The binder covered a patch of an SRPBCC family protein from Micrococcaceae, made up of a largely hydrophobic helix face, an acidic loop leading into that helix, and the neighbouring strands. All structures here were computed, and every effect on binding is a judgement from how a predicted interface scored, not a measurement.

Target: MGANTAFTVTEQVYVPPARAWALLTDWAAAPAWMPDVSEMHAEGPLAVGQTIDFHSQGHDRSCTVSQLDVGRSITIASSQGDVQAYYRYELDGDGGATRLTLTADVVISEELAGMADQIRTAMAEADSGQLAGFKRFAEAAP

Starting antibody Fv: VH: EVQLVESGGGLVQPGGSLRLSCAASGFTYDFAVMSWVRQAPGKGLEWVATINEDYNLKYYLDSVKGRFTISRDSSKNTLYLQMNSLRAEDTAVYYCAPYAAKYSGYWGQGTLVTVSS VL: DIQMTQSPSSLSASVGDRVTITCKASQNIKRLLAWYQQKPGKAPKTLIYLASNRQTGVPSRFSGSGSGTDFTLTISSLQPEDFATYFCLQHNSPPRTFGQGTKVEIK

Structure prediction before any mutation:
């Protein structure tokens, strides 16, 4: 676990990796499994540099695909001035199912270093349950 | 250029309430973390409250906890401090400022709160 | 809470003097310390952030040094506009705390 890591979580999702990938990257479906997201969309095909727009907790926000290995991993990056968050999803095949790992890293400016532990704790409290929601969503989909 | 303008101060009796506002203007905005700082007449600076709304984090000076509430309306680019159960020791000029010190010149001019019988 | 102790609480100096103000933290704050200048009736203004970084527009006669618990603001050649009160601030841990201030007055 790196020095900037807020959390790492793993879930066994009982759908094939190709299906899990399709659901994970279907931004329009994200509100069904992501806490506090009411809408999410992007223009064009999935690619590094793609902007994803979403509505969360009363705010219009955006994030960017910063790393992509189609079918295997994707990293979503966001910035809020002095706080830069990176959410990396990794998929491994496991006997017809998928092992899905989410690693959340945050880079915090030196001036906010005194708040860094609290920000990482808040990120973990808000988002470390995200994959359990994805598992329920993916396993319930036809 | 970003400007911060405080308002809502005034004379109030002990036990009373006031709501301070801090309006921000300008378009290069990355003030995710904002603070209220106060200065009693002839005294030094005292941190009062900090908000990082995106992570639902709020911090308060112990003597104001439970009485003061910091909040932000990002749609209006405005920071608030709701002050209830005011005491004489809350008498001060209240400034709003970004948390990060590198934003010099973005402190407001302050709004005076006087709590007096 | 981290206590910040400034020394001296006041000083008198002449234009051209070298002025040194110190700030001591009750525990290690790394370099998470800022220096502010405040003139009467005005809001504070940042001089130095992260112990030694001079803010844009701050004259080079102002410098900051230190890390850990002991920090210094130096004005190498005092100018008429430098007569003011100076505060340090730690932001290593909440709650953020200020030093009590150092008033620099004309001799």
């Amino acid at each position: 676990m790196g020095a900037n890591t807020a959390f790492t979580v793993t879930e066994q999702v009982y759908v094939p990796p190709a299906r899990a990938w399709a659901l994970l990257t279907d931004w329009a479906a994200a509100p069904a499994w992501m806490p506090d997201v009411s809408e999410m969309h992007a223009e064009g095909p999935l690619a590094v540099g793609q902007t994803i727009d979403f509505h969360s907790q009363g705010h219009d926000r955006s994030c960017t695909v910063s790393q992509l290995d189609v079918g295997r991993s994707i990293t979503i990056a966001s910035s809020q001035g002095d706080v830069q968050a990176y959410y990396r999803y990794e998929l491994d095949g496991d006997g017809g199912a998928t092992r899905l790992t989410l690693t959340a890293d945050v880079v915090i400016s030196e001036e906010l270093a005194g708040m860094a532990d609290q920000i990482r704790t808040a990120m973990a409290e808000a988002d470390s349950g995200q994959l359990a929601g994805f598992k329920r969503f993916a396993e319930a989909a036809p | 250029e970003v400007q911060l303008v405080e308002s809502g101060g005034g004379l109030v009796q002990p036990g009373g309430s006031l709501r301070l506002s801090c309006a921000a203007s300008g378009f290069t905005y990355d003030f995710a973390v904002m603070s209220w700082v106060r200065q009693a007449p002839g005294k030094g600076l005292e941190w009062v409250a900090t908000i990082n709304e995106d992570y639902n984090l709020k911090y308060y000076l112990d003597s104001v906890k439970g009485r003061f509430t910091i909040s932000r309306d990002s749609s209006k680019n405005t920071l608030y401090l709701q002050m209830n159960s005011l005491r004489a020791e809350d008498t001060a000029v209240y400034y709003c400022a970004p948390y990060a010190a590198k934003y010099s010149g973005y402190w407001g001019q302050g709004t005076l709160v006087t709590v007096s019988s | 809470d981290i206590q910040m102790t400034q020394s001296p609480s006041s000083l008198s100096a002449s234009v051209g003097d070298r002025v040194t103000i110190t700030c001591k933290a009750s525990q290690n704050i790394k370099r998470l310390l800022a220096w502010y200048q405040q003139k009467p009736g005005k809001a504070p203004k940042t001089l130095i952030y992260l112990a030694s970084n001079r803010q844009t527009g701050v004259p080079s006669r102002f410098s900051g040094s230190g890390s850990g618990t002991d920090f210094t603001l130096t004005i190498s050649s005092l100018q008429p506009e430098d007569f003011a009160t100076y505060f340090c601030l730690q932001h290593n841990s909440p709650p953020r705390t200020f030093g009590q201030g150092t008033k620099v007055e004309i001799k």

Heavy- and light-chain residues carry the prefixes H: and L:, target residues have none, and numbering is sequential along each chain. Initially, CDR-H2 lay across the helix at M115, Q118, I119, A122 and M123. CDR-H3 and the light chain surrounded the loop at E110, E111 and L112. Each variant was built on, and compared with, the best design so far, called the incumbent.

## Variant 1: H:V33P

The valine at H:33, in CDR-H1, rested against L112 and M115. Swapping it for proline was predicted to be beneficial, and this variant became the incumbent.

Proline touched the same two residues, while H:N52 picked up M115 and H:L57 lost A122. These shifts do not obviously explain the gain. The ring may have restrained the backbone while keeping a small nonpolar surface against the target.

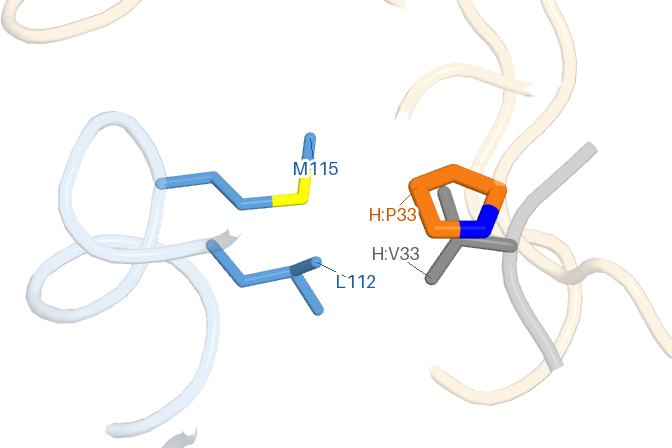
H:V33P beside L112 and M115, with the old side chain in gray, the new one in orange and target residues in blue. These views use one predicted model apiece and draw its polar contacts as dashes; some don't hold up in repeat predictions, and the text doesn't count them.

## Variant 2: H:F31Y

H:F31, also in CDR-H1, had no consistent contact with the target. With tyrosine there, predicted binding was stronger, and the swap was kept.

The new ring lay against Q80 and G81. A slightly more polar aromatic may suit this edge of the site, but no hydrogen bond appeared that would assign the gain to the hydroxyl itself.

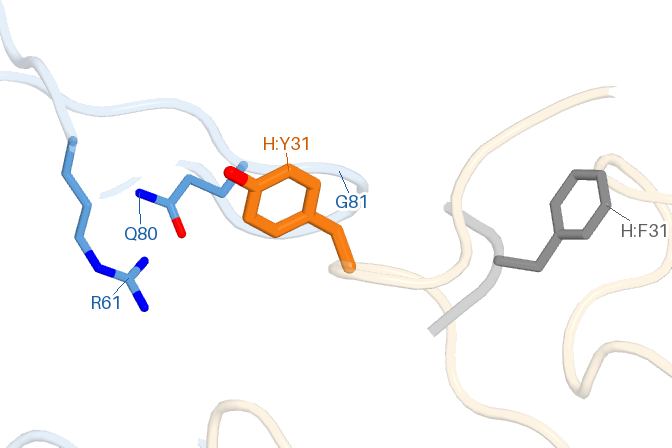
H:F31Y near R61, Q80 and G81, with the old binder superimposed on the new pose.

## Variant 3: H:T50L + L:L32I + L:L50M

H:T50 in CDR-H2 only grazed M115. L:L32 in CDR-L1 touched E110 and A113, and L:L50 in CDR-L2 touched E110 and E111. The triple swap scored far below the incumbent and was dropped.

The complex could not be modelled with confidence, so there were no reliable new contacts to interpret. Changes in side-chain shape may have spoiled the fit, but no single swap can be blamed.

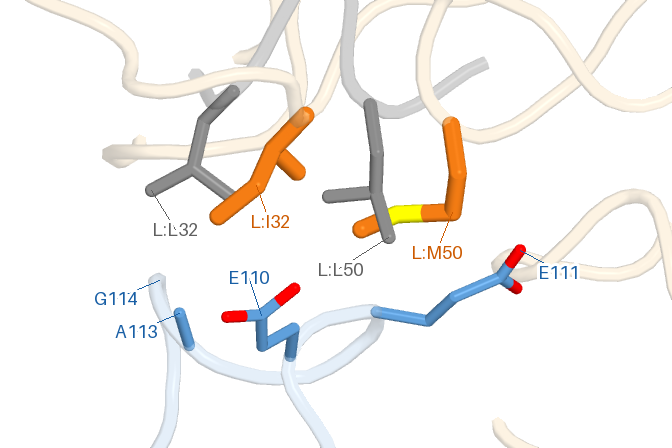
L:L32I and L:L50M beside E110, E111, A113 and G114.

## Variant 4: H:N52L + H:A100V + L:R96Q

H:N52 in CDR-H2 sat against M115, and H:A100 in CDR-H3 against E111. L:R96 in CDR-L3 made no lasting target contact. The modelled interaction got stronger, and all three swaps passed into the new incumbent.

H:L52 reached both M115 and I119, H:V100 stayed on E111, and L:Q96 remained out of contact. L:L32 gained E111 and L:P94 gained M115. Meanwhile, H:P33 lost M115, H:A101 lost its backbone hydrogen bond to E111, and H:K102 lost its salt bridge to D82. Replacing a polar amide with leucine on a hydrophobic helix face is a plausible source of the gain, though the swaps were never tested separately.

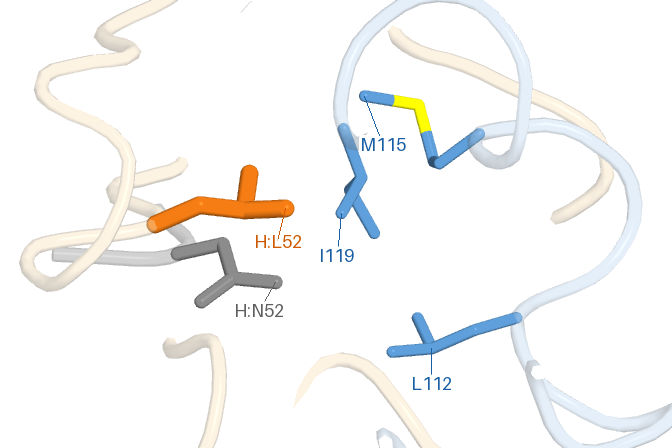
H:N52L with L112, M115 and I119.

## Variant 5: H:L57P + L:K30R + L:L50Y

H:L57 in CDR-H2 leaned on Q118, L:K30 in CDR-L1 brushed A113, and L:L50 lay against E110 and E111. This variant was predicted to bind much worse and was set aside.

H:P57 touched A122 instead, and L:R30 only skimmed the target. L:Y50 hydrogen-bonded to E110 but left E111, and the salt bridge from L:R31 to E110 disappeared. H:Y55 traded its contact with V83 for a hydrogen bond to Y87. Proline may have distorted CDR-H2, or the bulky tyrosine may have displaced L:R31. New hydrogen bonds evidently did not compensate.

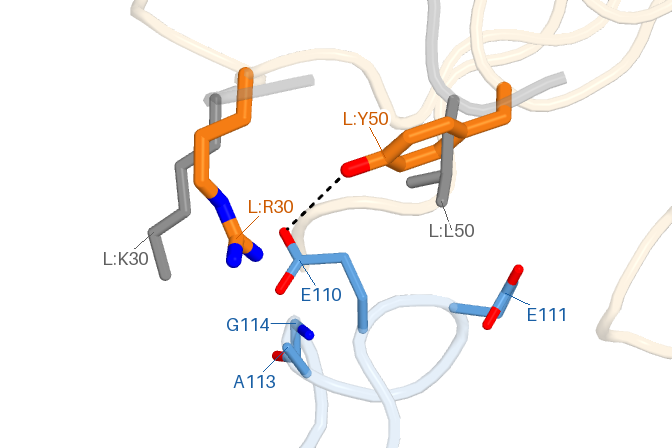
L:L50Y and L:K30R near E110, E111, A113 and G114.

## Variant 6: H:Y31R + H:A101G + H:Y103E

H:Y31 rested on Q80. In CDR-H3, H:A101 barely reached E111, while H:Y103 lay against D82 and hydrogen-bonded to it. Together the swaps were predicted to be strongly deleterious, and none was kept.

H:R31 still touched Q80, H:G101 had no stable contact, and H:E103 placed a negative charge close to D82. Repulsion in place of a hydrogen bond is a likely contributor, although the other two swaps may share the blame.

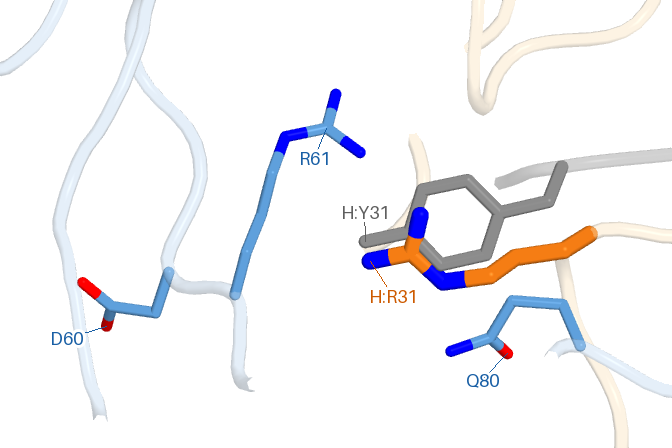
H:Y31R near D60, R61 and Q80.

## Variant 7: H:Y59V + L:R31K + L:L50Y

H:Y59 in CDR-H2 covered M115, L:R31 in CDR-L1 formed the salt bridge with E110, and L:L50 touched both loop glutamates. Predicted binding was far weaker, so the incumbent stayed.

H:V59 only grazed Q118, and H:L52 also lost M115, although H:L57 moved onto it. L:Y50 again hydrogen-bonded to E110, while L:K31 made no steady contact. Lysine kept the charge but perhaps lacked the reach and geometry of arginine. Either the lost bridge or the altered cover of M115 could have mattered.

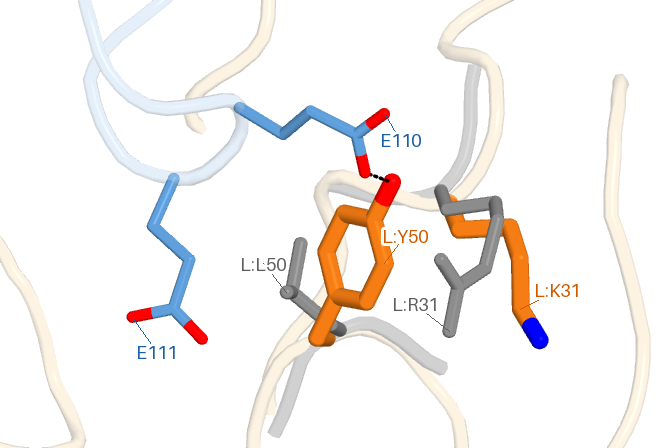
L:L50Y and L:R31K beside E110 and E111.

## Variant 8: H:K102S

The CDR-H3 lysine H:K102 lay against E111. Serine in its place was predicted to be neutral and was not adopted.

H:S102 hydrogen-bonded to E111 through both its backbone and its side chain. These bonds may have offset the lost packing, and the positive charge seemed dispensable in this setting.

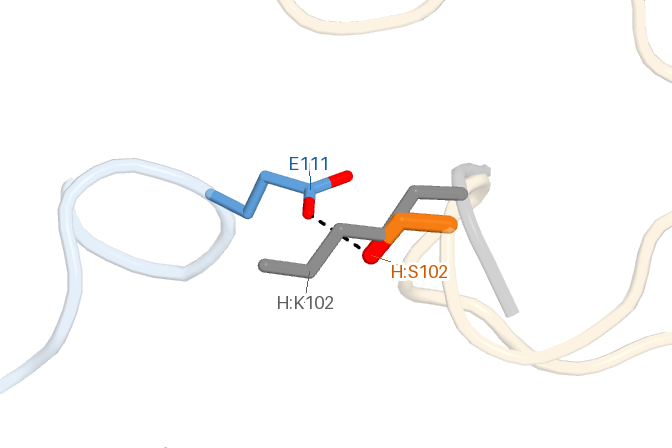
H:K102S next to E111.

## Variant 9: H:A32H

H:A32 in CDR-H1 had no regular contact with the target. The histidine variant scored below the incumbent and was discarded.

H:H32 just reached G81 and D82, while H:Y31 gained a hydrogen bond to R61 and H:P33 regained M115. The added contacts do not explain the decline. The larger side chain may have fitted poorly within the antibody loop.

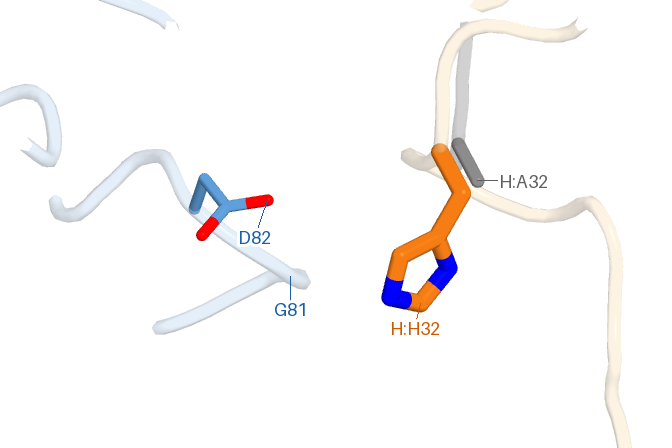
H:A32H near G81 and D82.

## Variant 10: H:Y55M

H:Y55 in CDR-H2 spanned V83, I119 and M123, bridging strand and helix. With methionine, the modelled interaction got much weaker, and tyrosine was retained.

H:M55 kept I119 and M123 but missed V83. Further away, H:K102 lost E111 and L:P94 lost M115. As a lone swap, this suggested that hydrophobicity was not enough here, and that the broad, rigid ring helped seat the whole antibody.

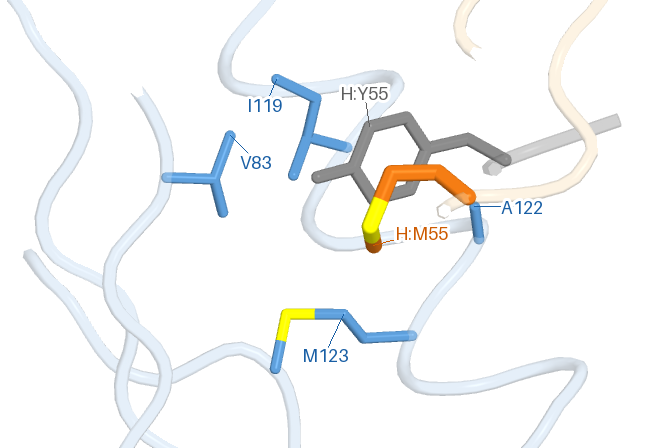
H:Y55M among V83, I119, A122 and M123.

## Variant 11: H:P33V

In the incumbent, H:P33 touched only L112. Restoring the original valine was predicted to be deleterious, so proline remained.

Valine reached both L112 and M115, H:Y55 gained A122, and H:A101 and H:K102 made backbone hydrogen bonds to E111. Proline was thus favored in two backgrounds without making more contacts itself, which is consistent with an effect on loop shape.

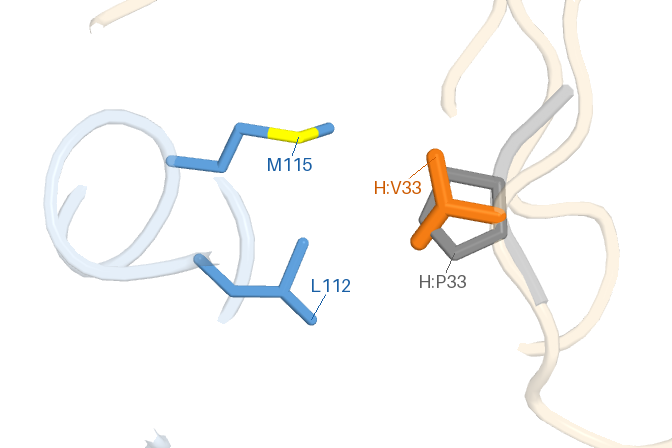
H:P33V beside L112 and M115.

## Variant 12: H:Y31F

This swap removed the hydroxyl from H:Y31, which rested on Q80. Predicted binding was about unchanged, and the incumbent stood.

Phenylalanine made only glancing contact with Q80. The advantage of tyrosine in variant 2 did not reappear, so it may have depended on the surroundings before the swaps of variant 4.

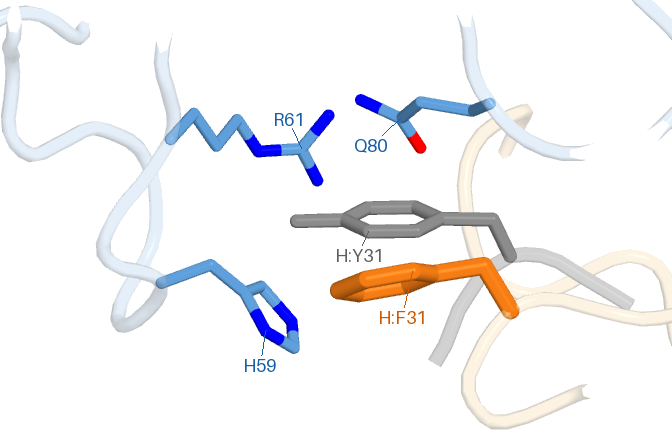
H:Y31F near H59, R61 and Q80 of the target.

## Variant 13: L:Y49F

The framework residue L:Y49 lightly touched E111. The phenylalanine variant scored about level with the incumbent and was not carried forward.

L:F49 made the same faint contact, suggesting that the hydroxyl contributed little at this peripheral position.

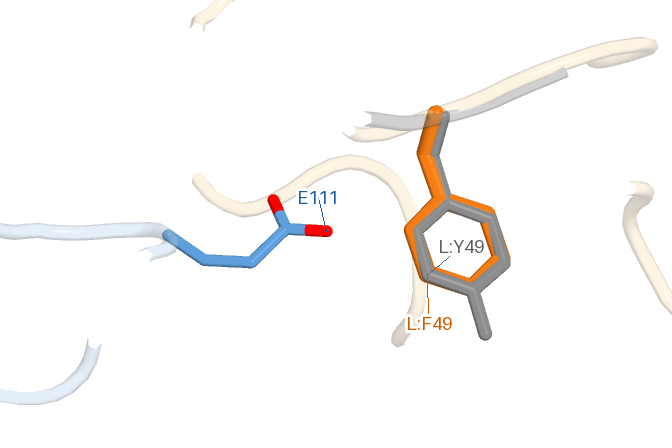
L:Y49F next to E111.

## Variant 14: H:P33L + H:L57V + L:R31L

H:P33 touched L112, H:L57 touched Q118, and L:R31 paired with E110. The combination was predicted to bind far worse and was rejected.

H:L33 reached L112 and M115, H:V57 barely met A122, and L:L31 had no steady contact. H:L52 lost M115, and H:Y55 lost V83 and I119, despite new backbone hydrogen bonds from CDR-H3 to E111. Loosened helix packing and the missing salt bridge are both plausible causes, and their effects could not be separated.

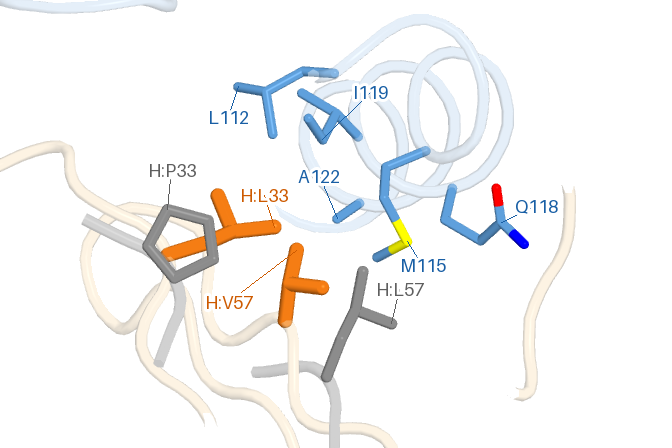
H:P33L and H:L57V with L112, M115, Q118, I119 and A122.

## The resulting design

The best design overall was variant 4, carrying H:F31Y + H:V33P + H:N52L + H:A100V + L:R96Q. It scored far above the starting antibody, and its interface was modelled with confidence.

Final sequence: VH: EVQLVESGGGLVQPGGSLRLSCAASGFTYDYAPMSWVRQAPGKGLEWVATILEDYNLKYYLDSVKGRFTISRDSSKNTLYLQMNSLRAEDTAVYYCAPYVAKYSGYWGQGTLVTVSS VL: DIQMTQSPSSLSASVGDRVTITCKASQNIKRLLAWYQQKPGKAPKTLIYLASNRQTGVPSRFSGSGSGTDFTLTISSLQPEDFATYFCLQHNSPPQTFGQGTKVEIK

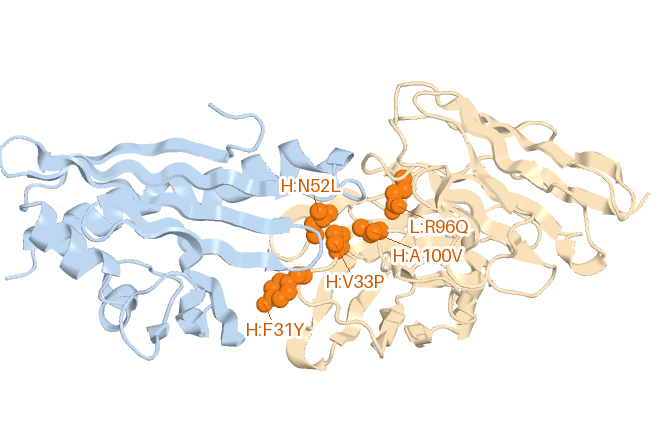
The whole final complex, with the target in pale blue, the binder in pale orange and side chains that differ from the start as orange spheres.

## What the target wants

The predictions favored close nonpolar cover of L112, M115, I119 and M123. The clearest evidence from lone swaps was for tyrosine at H:55, reaching across to V83, and proline at H:33. H:L52, H:L57, H:Y59, H:Y99 and L:P94 completed this cover, though none was tested alone.

Along the acidic rim, the favored design had L:R31 paired with E110, H:Y103 hydrogen-bonded to D82, and medium-sized aliphatic residues at H:100, L:32 and L:50 against E111. Every variant seen to lose the E110 salt bridge scored far lower, but each carried several swaps. Either tyrosine or phenylalanine was tolerated at H:31 and L:49, and serine could replace lysine at H:102.

The predictions argued against methionine at H:55 and histidine in place of the small H:A32. More tentatively, they disfavored a negative charge beside D82, tyrosine at L:50, and shorter side chains at H:57 and H:59. Extra contacts or hydrogen bonds alone were a poor guide to stronger predicted binding.